The target was a bacterial HicA family toxin from a type II toxin-antitoxin system.

Target sequence: MGKFENLLDKILRGLADNNIDFQELCRLLVRFGFDERIKGSHHIFSKEGVEEIINLQSASAGKAKGYQVKQVRSIILKYRLLSPKENE

Starting nanobody, numbered sequentially along its chain: ELQLVESGGGLVQAGGSLTVSCAASGSVSGINQMGWSRQAPGKERELVAEINSDGDTDYADTVKGRFTISRDNAKNTLYLQMNSLKPEDTAMYYCAALVSNRAIKDIDEYWGQGTQVTVSG

Folding the sequences together gives this model.
């Protein structure tokens, strides 16, 4: 099972939201086809067909903020983002 | 077109408490996150506390357990309750709001003018 699939499973289970690596979370969103724009310390993600604009900002020790992981999980489930679009 | 006005700053003795407020007016729809930052003389502005539209909060380690952020959505007002104040908490406190702009797929950031908190002793 690949690194991306392991991260996605970790996010979907929701049991380790305070232990998600920030840079890996950003790469996961890009692999789902989000466009990333960096604005100061904020990483802004948008994707055609997704209503929400995702704003991520790292917590200490290079971790994502737990409530932002929760937001990302909700968007993944709402739009059924189950496969990365990298190879298309 | 969003306006943020802070109030409630002042002089307080170490160990004391103070609540600062931030009233949001104008185009308040679409506010997804609000927060407090502070800047002491000669230092960079630092995030103190933030709260999203679902009520989830995050705090800087230096204030965790002493400060509480809350939001009254009916009044579009953000609060920061500051307890056990220390001289190191002396700073200008700024309110900020992040608003999603779906038309350009971006986040707009708005800031207030700040309210001074001075902790003596």
């Amino acid at each position: 099972m690949g690194k991306f699939e392991n991260l996605l499973d970790k996010i979907l289970r929701g049991l380790a939201d305070n232990n998600i690596d920030f840079q890996e979370l950003c790469r996961l969103l890009v692999r789902f086809g989000f466009d990333e724009r960096i604005k100061g310390s904020h990483h802004i993600f948008s994707k055609e067909g997704v209503e929400e604009i995702i704003n991520l900002q790292s917590a200490s020790a290079g971790k994502a903020k737990g409530y932002q992981v929760k937001q990302v999980r909700s968007i993944i489930l709402k739009y059924r983002l189950l496969s990365p679009k990298e190879n298309e | 077109e969003l306006q943020l006005v802070e109030s409630g700053g002042g002089l307080v003795q170490a160990g004391g408490s103070l609540t600062v407020s931030c009233a949001a007016s104008g185009s308040v729809s679409g506010i997804n996150q609000m927060g407090w930052s502070r800047q002491a003389p000669g230092k960079e502005r630092e995030l103190v506390a933030e709260i999203n539209s679902d009520g989830d909060t995050d705090y800087a380690d230096t204030v965790k357990g002493r400060f509480t952020i809350s939001r009254d959505n009916a009044k579009n007002t953000l609060y920061l309750q500051m307890n056990s104040l220390k001289p190191e908490d002396t700073a200008m406190y700024y309110c900020a709001a992040l608003v999603s702009n779906r038309a350009i797929k971006d986040i707009d950031e708005y800031w207030g003018q700040g309210t001074q908190v001075t902790v003596s002793g």

All structures and binding outcomes described here were predicted by computation, and none was measured.

## Candidate 1

N32Q+R102P+K105R raised predicted affinity over the starting design and became the running best. In the binder's CDR1 loop, Asn32 had lacked a stable partner, whereas the longer Gln32 hydrogen-bonded to the backbone of target Ile53. In CDR3, Pro102 gave up arginine's contact with target Glu51 and only grazed Ile53. Binder Arg105 still lay against target Ser46 and added a salt bridge to Asp35. The three substitutions came together, so none could yet take the credit.

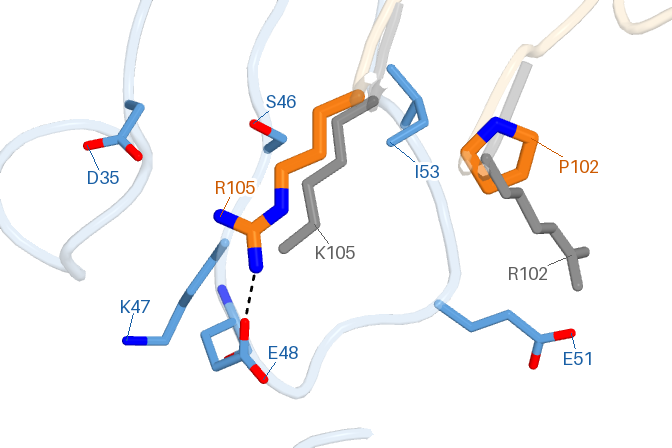
K105R and R102P near target Asp35, Ser46, Glu51 and Ile53, with old side chains gray, new ones orange and target residues blue. Each close-up shows one of several predicted models, with close polar atoms joined by dashes; the text counts only contacts that most of the models share.

## Candidate 2

P102Y left predicted affinity about level and was not kept. The aromatic ring rested against target Ile53 more fully than proline had, but contacts with target Asp35, Asn55 and Tyr67 were lost elsewhere, perhaps cancelling the gain.

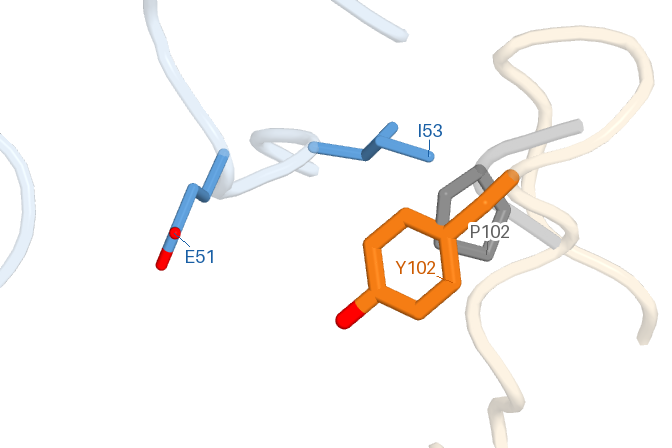
P102Y beside target Glu51 and Ile53.

## Candidate 3

The reversion Q32N ranked lower than the running best. Asparagine carries the same amide as glutamine on a chain one methylene shorter, and the hydrogen bond to the backbone of target Ile53 disappeared. Reach therefore seemed to matter here.

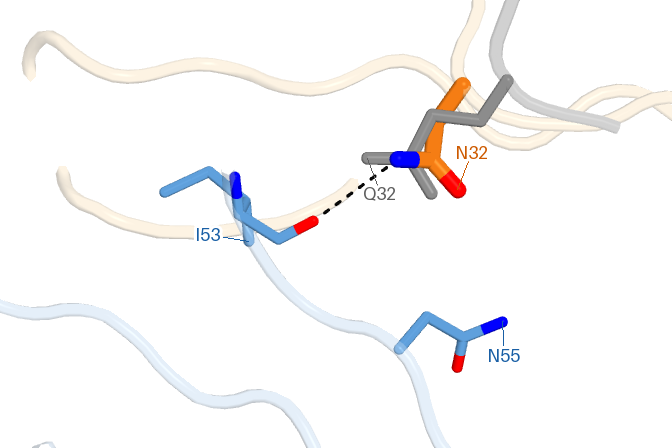
Q32N with target Ile53 and Asn55.

## Candidate 4

With Q33F+T57I+R105K, the modelled interface deteriorated sharply. Binder Gln33 had hydrogen-bonded to target Tyr67 and binder Arg105 had paired with target Asp35, while Thr57 in CDR2 had no regular partner. The new complex could not be modelled reliably, leaving the cause unresolved.

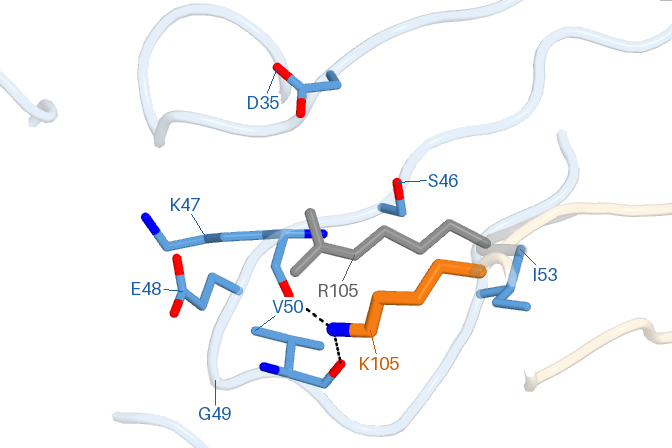
R105K near target Asp35, Ser46 and Glu48.

## Candidate 5

S53A+L98W+S100D+R105K ranked alongside the running best, which stayed in place. Binder Trp98 lay against target His42 as leucine had, and binder positions 53 and 100 still made little or no contact. Salt bridges to target Asp35 and Lys70 were lost, possibly offset by new bonds to Asn55 and Lys65.

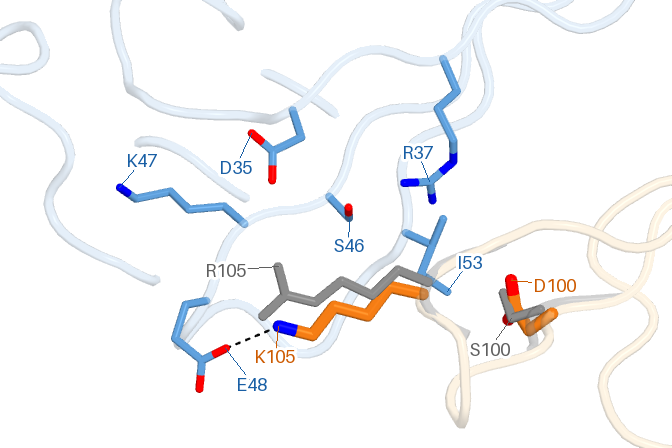
R105K and S100D with target Asp35, Ser46 and Ile53.

## Candidate 6

D56N+L98Q+S100T+E109A lowered predicted affinity. The substitutions removed the charge that had paired with target Lys70, along with the leucine and glutamate that had engaged target His42. Any of these losses might have mattered, but the binder's placement was too uncertain to tell.

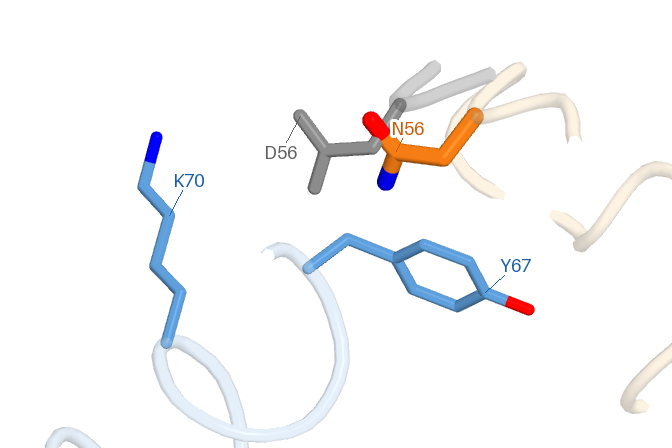
D56N beside target Tyr67 and Lys70.

## Candidate 7

Q33L+S100P+R105K+I107V made little difference to the ranking and was set aside. Binder Leu33 exchanged a hydrogen bond to target Tyr67 for nonpolar contact, and binder Pro100 settled against target Ile53. Lysine lost the bridge to target Asp35, while the smaller valine kept target Lys39 and Ile44 but released Ile53 and Asn55. Gains and losses apparently balanced.

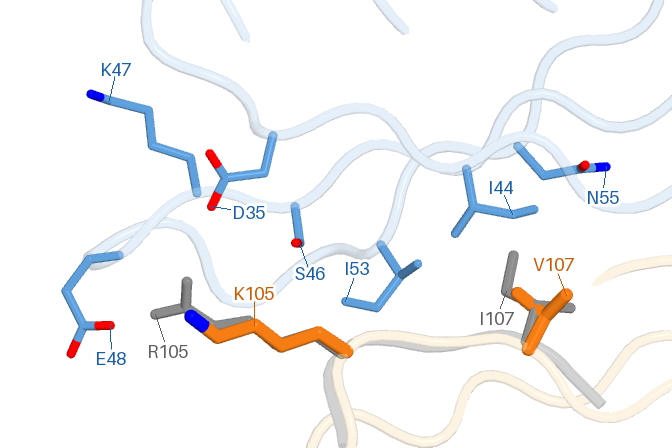
R105K and I107V among target Asp35, Ile44, Ser46 and Ile53.

## Candidate 8

After V28T+L98W+I104T, predicted affinity held steady and the running best was retained. Binder Trp98 gained a hydrogen bond to target His42 as binder Glu109 lost its own, suggesting an exchange of partners. The binder's Thr104 lacked the earlier backbone hydrogen bond to target Arg37, and its position 28 still made no lasting contact.

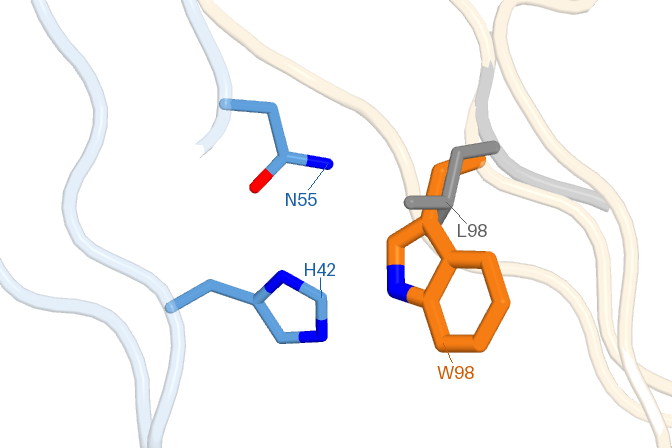
L98W with target His42 and Asn55.

## Candidate 9

Q33L+T57I+S100N+I107V improved the modelled interface, and all four substitutions were carried forward. Their own contacts did not explain the gain: binder Leu33 and Asn100 only brushed the target, Ile57 had no stable partner, and Val107 touched less than isoleucine had. The benefit may have been indirect, since binder Asp58 gained a salt bridge to target Lys65, and binder Leu98 and Asp106 came to rest against target Asn55 and Arg37, respectively.

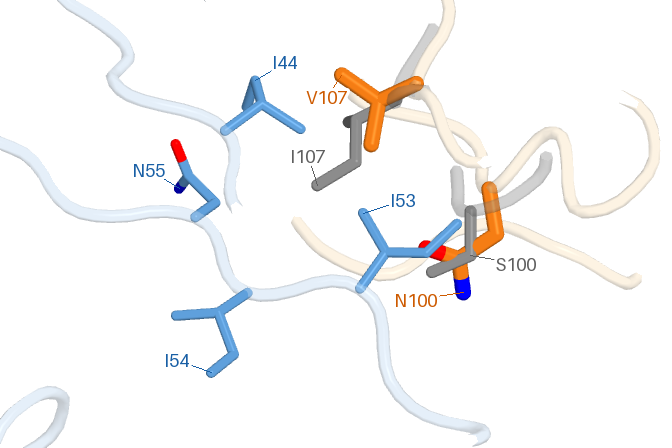
I107V and S100N near target Ile44, Ile53 and Asn55.

## Candidate 10

R105G ranked about the same as the new running best and was not adopted. In that design, binder Arg105 lay against target Ser46 and Glu48 and formed a salt bridge with the latter. Glycine kept only the hydrogen bond from its backbone to Ser46, which implied that the side chain contributed little.

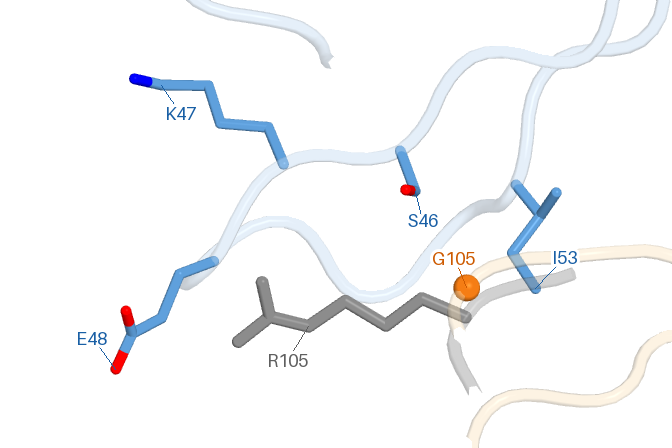
R105G beside target Ser46 and Glu48.

## Candidate 11

When P102Y was tried again, predicted affinity rose, giving a new running best. As in candidate 2, tyrosine turned a glancing touch on target Ile53 into close packing, which suits a broad ring and a hydrophobic partner. This time no contacts were lost elsewhere, a plausible reason why the same substitution fared differently in a different background.

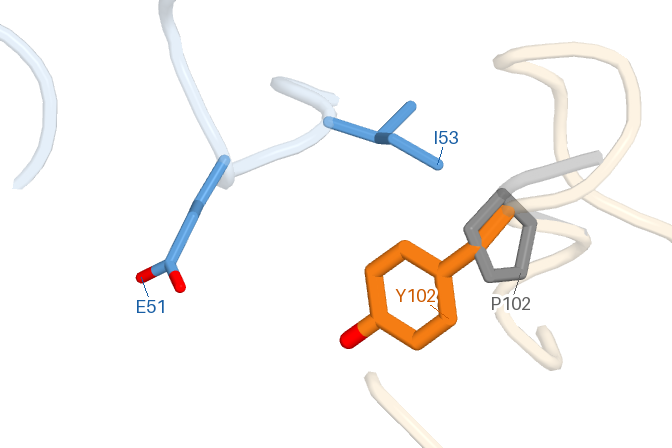
P102Y with target Glu51 and Ile53.

## Candidate 12

N100I ranked far lower. A nonpolar residue near target Ile53 might have seemed a good match, yet isoleucine merely skimmed it, as asparagine had. Binder Arg105 shifted from target Glu48 toward the backbone of Lys47 and Val50, but the contacts did not account for so large a drop.

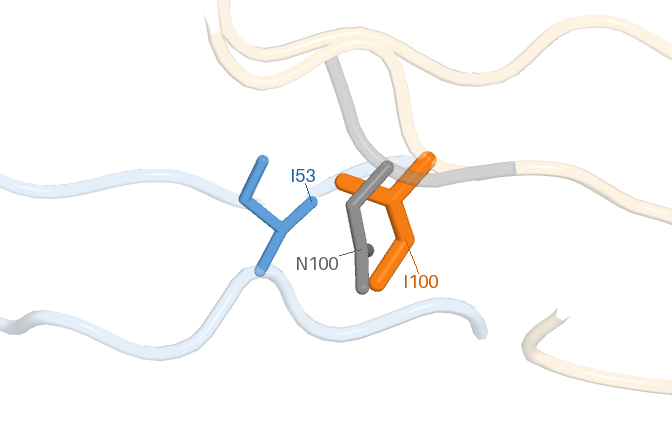
N100I beside target Ile53.

## Candidate 13

With L33I, predicted affinity fell. Both isomers touched target Asn55 and Tyr67 only lightly. However, binder Asn52 and Asp58 lost their packing against Tyr67, and binder Leu98 left Asn55, although binder Gln32 gained a hydrogen bond there. Branching closer to the backbone may have disturbed these neighbours.

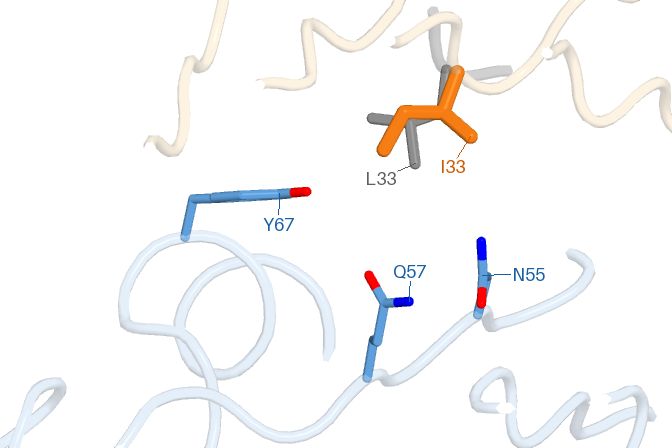
L33I near target Asn55, Gln57 and Tyr67.

## Candidate 14

L98T+N100I+R105N+D106E caused a large deterioration in the modelled interface. Binder Thr98 scarcely reached target His42 and Asn55, and binder Asn105 left target Ser46 for Arg37 and Ile53. Binder Glu106 paired only with target Arg37, leaving Lys39 to binder Asp108, and binder Gln32 lost its bond to target Ile53. Because N100I had been very damaging alone, the cost of the other substitutions remained unclear.

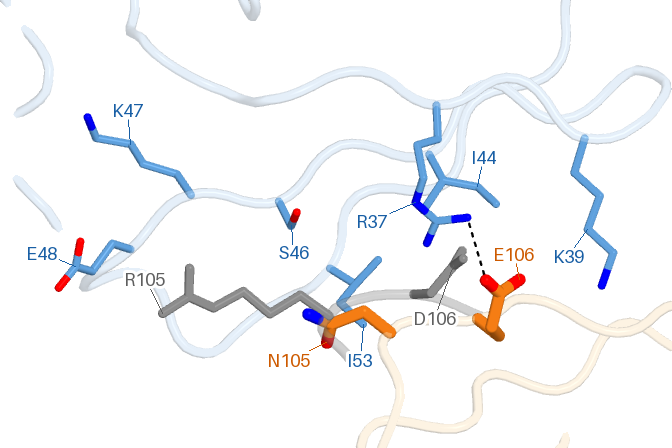
R105N and D106E among target Arg37, Lys39, Ser46 and Ile53.

## Candidate 15

E109R sent predicted affinity steeply down. Arginine hydrogen-bonded to target His42 as glutamate had, and also lay against it, but binder Leu98 lost its contact there and binder Asn52 left target Tyr67. A positive charge may also have been unwelcome on a target face bearing Arg37 and Lys39.

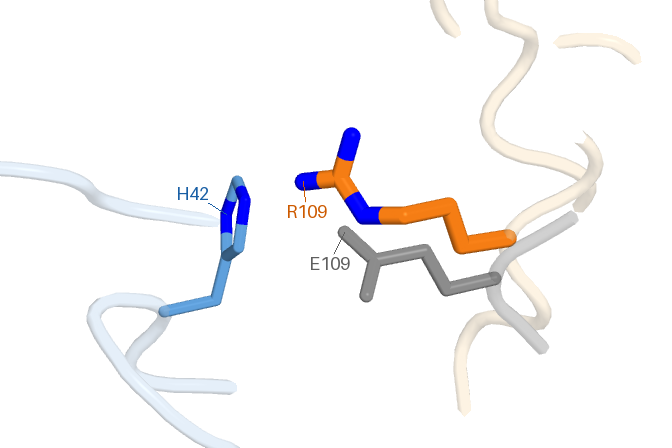
E109R beside target His42.

## Candidate 16

L98S+R105K+D108I+E109D ranked much lower. It shortened both binder side chains that had engaged target His42, removed an acid near target Lys39 and replaced the arginine beside target Ser46. No dependable binding geometry emerged, so the effects could not be separated.

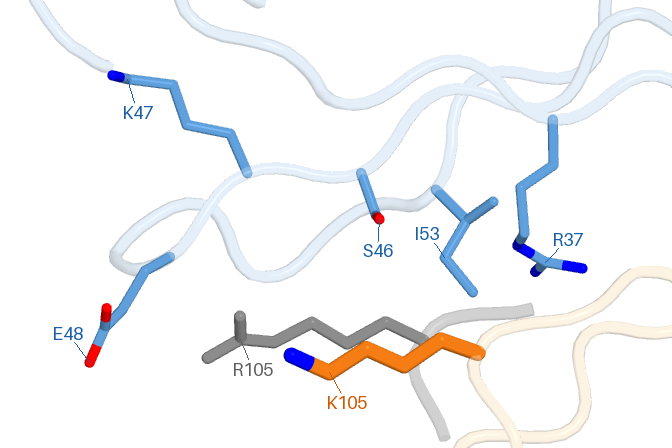
R105K near target Arg37, Ser46 and Glu48.

## Candidate 17

With Q32H, the modelled interface deteriorated severely, and the binder could no longer be placed with confidence. The rigid imidazole probably could not reproduce glutamine's hydrogen bond to the backbone of target Ile53. Together with Q32N, this pointed to a need for both length and a flexible amide.

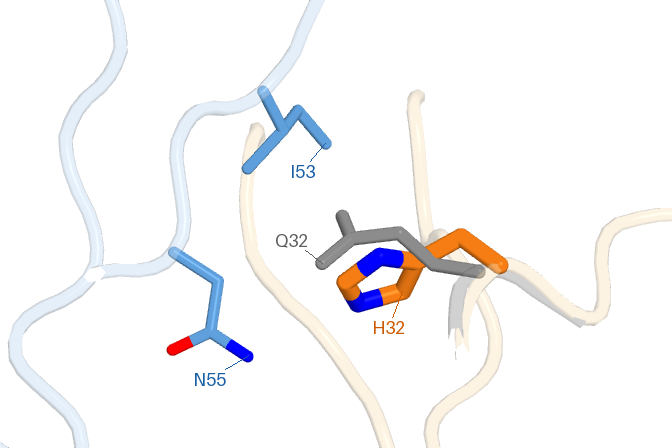
Q32H with target Ile53 and Asn55.

## Candidate 18

R105K alone left the ranking essentially unchanged, and arginine was retained. Lysine stayed against target Ser46 but lost the backbone hydrogen bond to it and the contact with target Glu48. This tolerance suggested that the accompanying substitutions lay behind the falls in candidates 4 and 16.

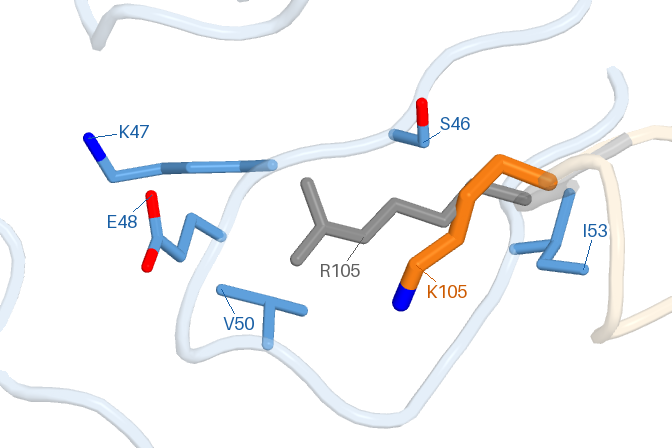
R105K beside target Ser46 and Glu48.

## Candidate 19

L98W raised predicted affinity and was kept. Tryptophan maintained the packing against target His42 but gave up leucine's contact with Asn55. Binder Gln32 gained a hydrogen bond to target Asn55 and binder Val107 reached target Ile53, while binder Glu109 lost its bond to His42. The large indole may have helped seat the loops. In candidates 5 and 8, the earlier background or the other substitutions could have masked such a benefit.

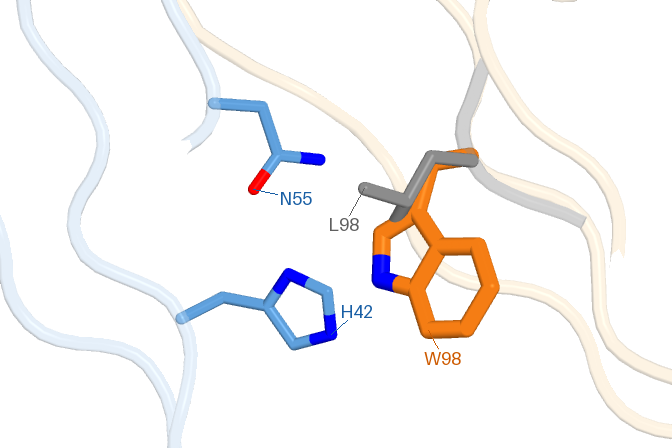
L98W near target His42 and Asn55.

## The final design and its lessons

Candidate 19 was the best overall and ranked far higher than the starting design. It carried N32Q+Q33L+T57I+L98W+S100N+R102Y+K105R+I107V.

Final sequence: ELQLVESGGGLVQAGGSLTVSCAASGSVSGIQLMGWSRQAPGKERELVAEINSDGDIDYADTVKGRFTISRDNAKNTLYLQMNSLKPEDTAMYYCAAWVNNYAIRDVDEYWGQGTQVTVSG

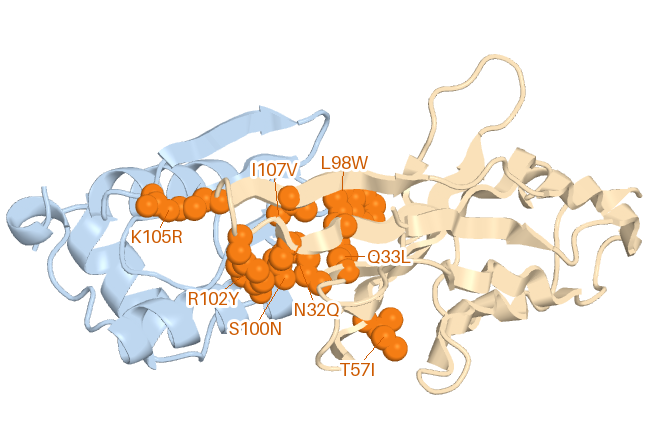
The whole final complex, with the target pale blue, the binder pale orange and side chains that differ from the start as orange spheres.

The predictions favored a binder that met this target's basic residues with acids. Binder Glu50 and Asp58 paired with target Lys65, binder Asp56 with target Lys70, and binder Asp106 with target Arg37 and Lys39. The CDR2 acids and Asn52 also gathered around target Tyr67. None of these binder residues was substituted alone, so their importance was inferred mainly from their contacts.

Single substitutions gave firmer support for glutamine at binder position 32, reaching the backbone of target Ile53. In the later backgrounds, they also favored aromatic side chains at 98 and 102, against target His42 and Ile53. Binder position 107 accepted valine or isoleucine against target Ile44 while its backbone bonded to Lys39, and position 105 tolerated arginine, lysine or glycine.

In the binder, the predictions disfavored asparagine or histidine at 32, isoleucine at 33 or 100, and reversal of the charge at 109. Positions 33 and 100 hardly met the target, yet both needed as much care as those in direct contact.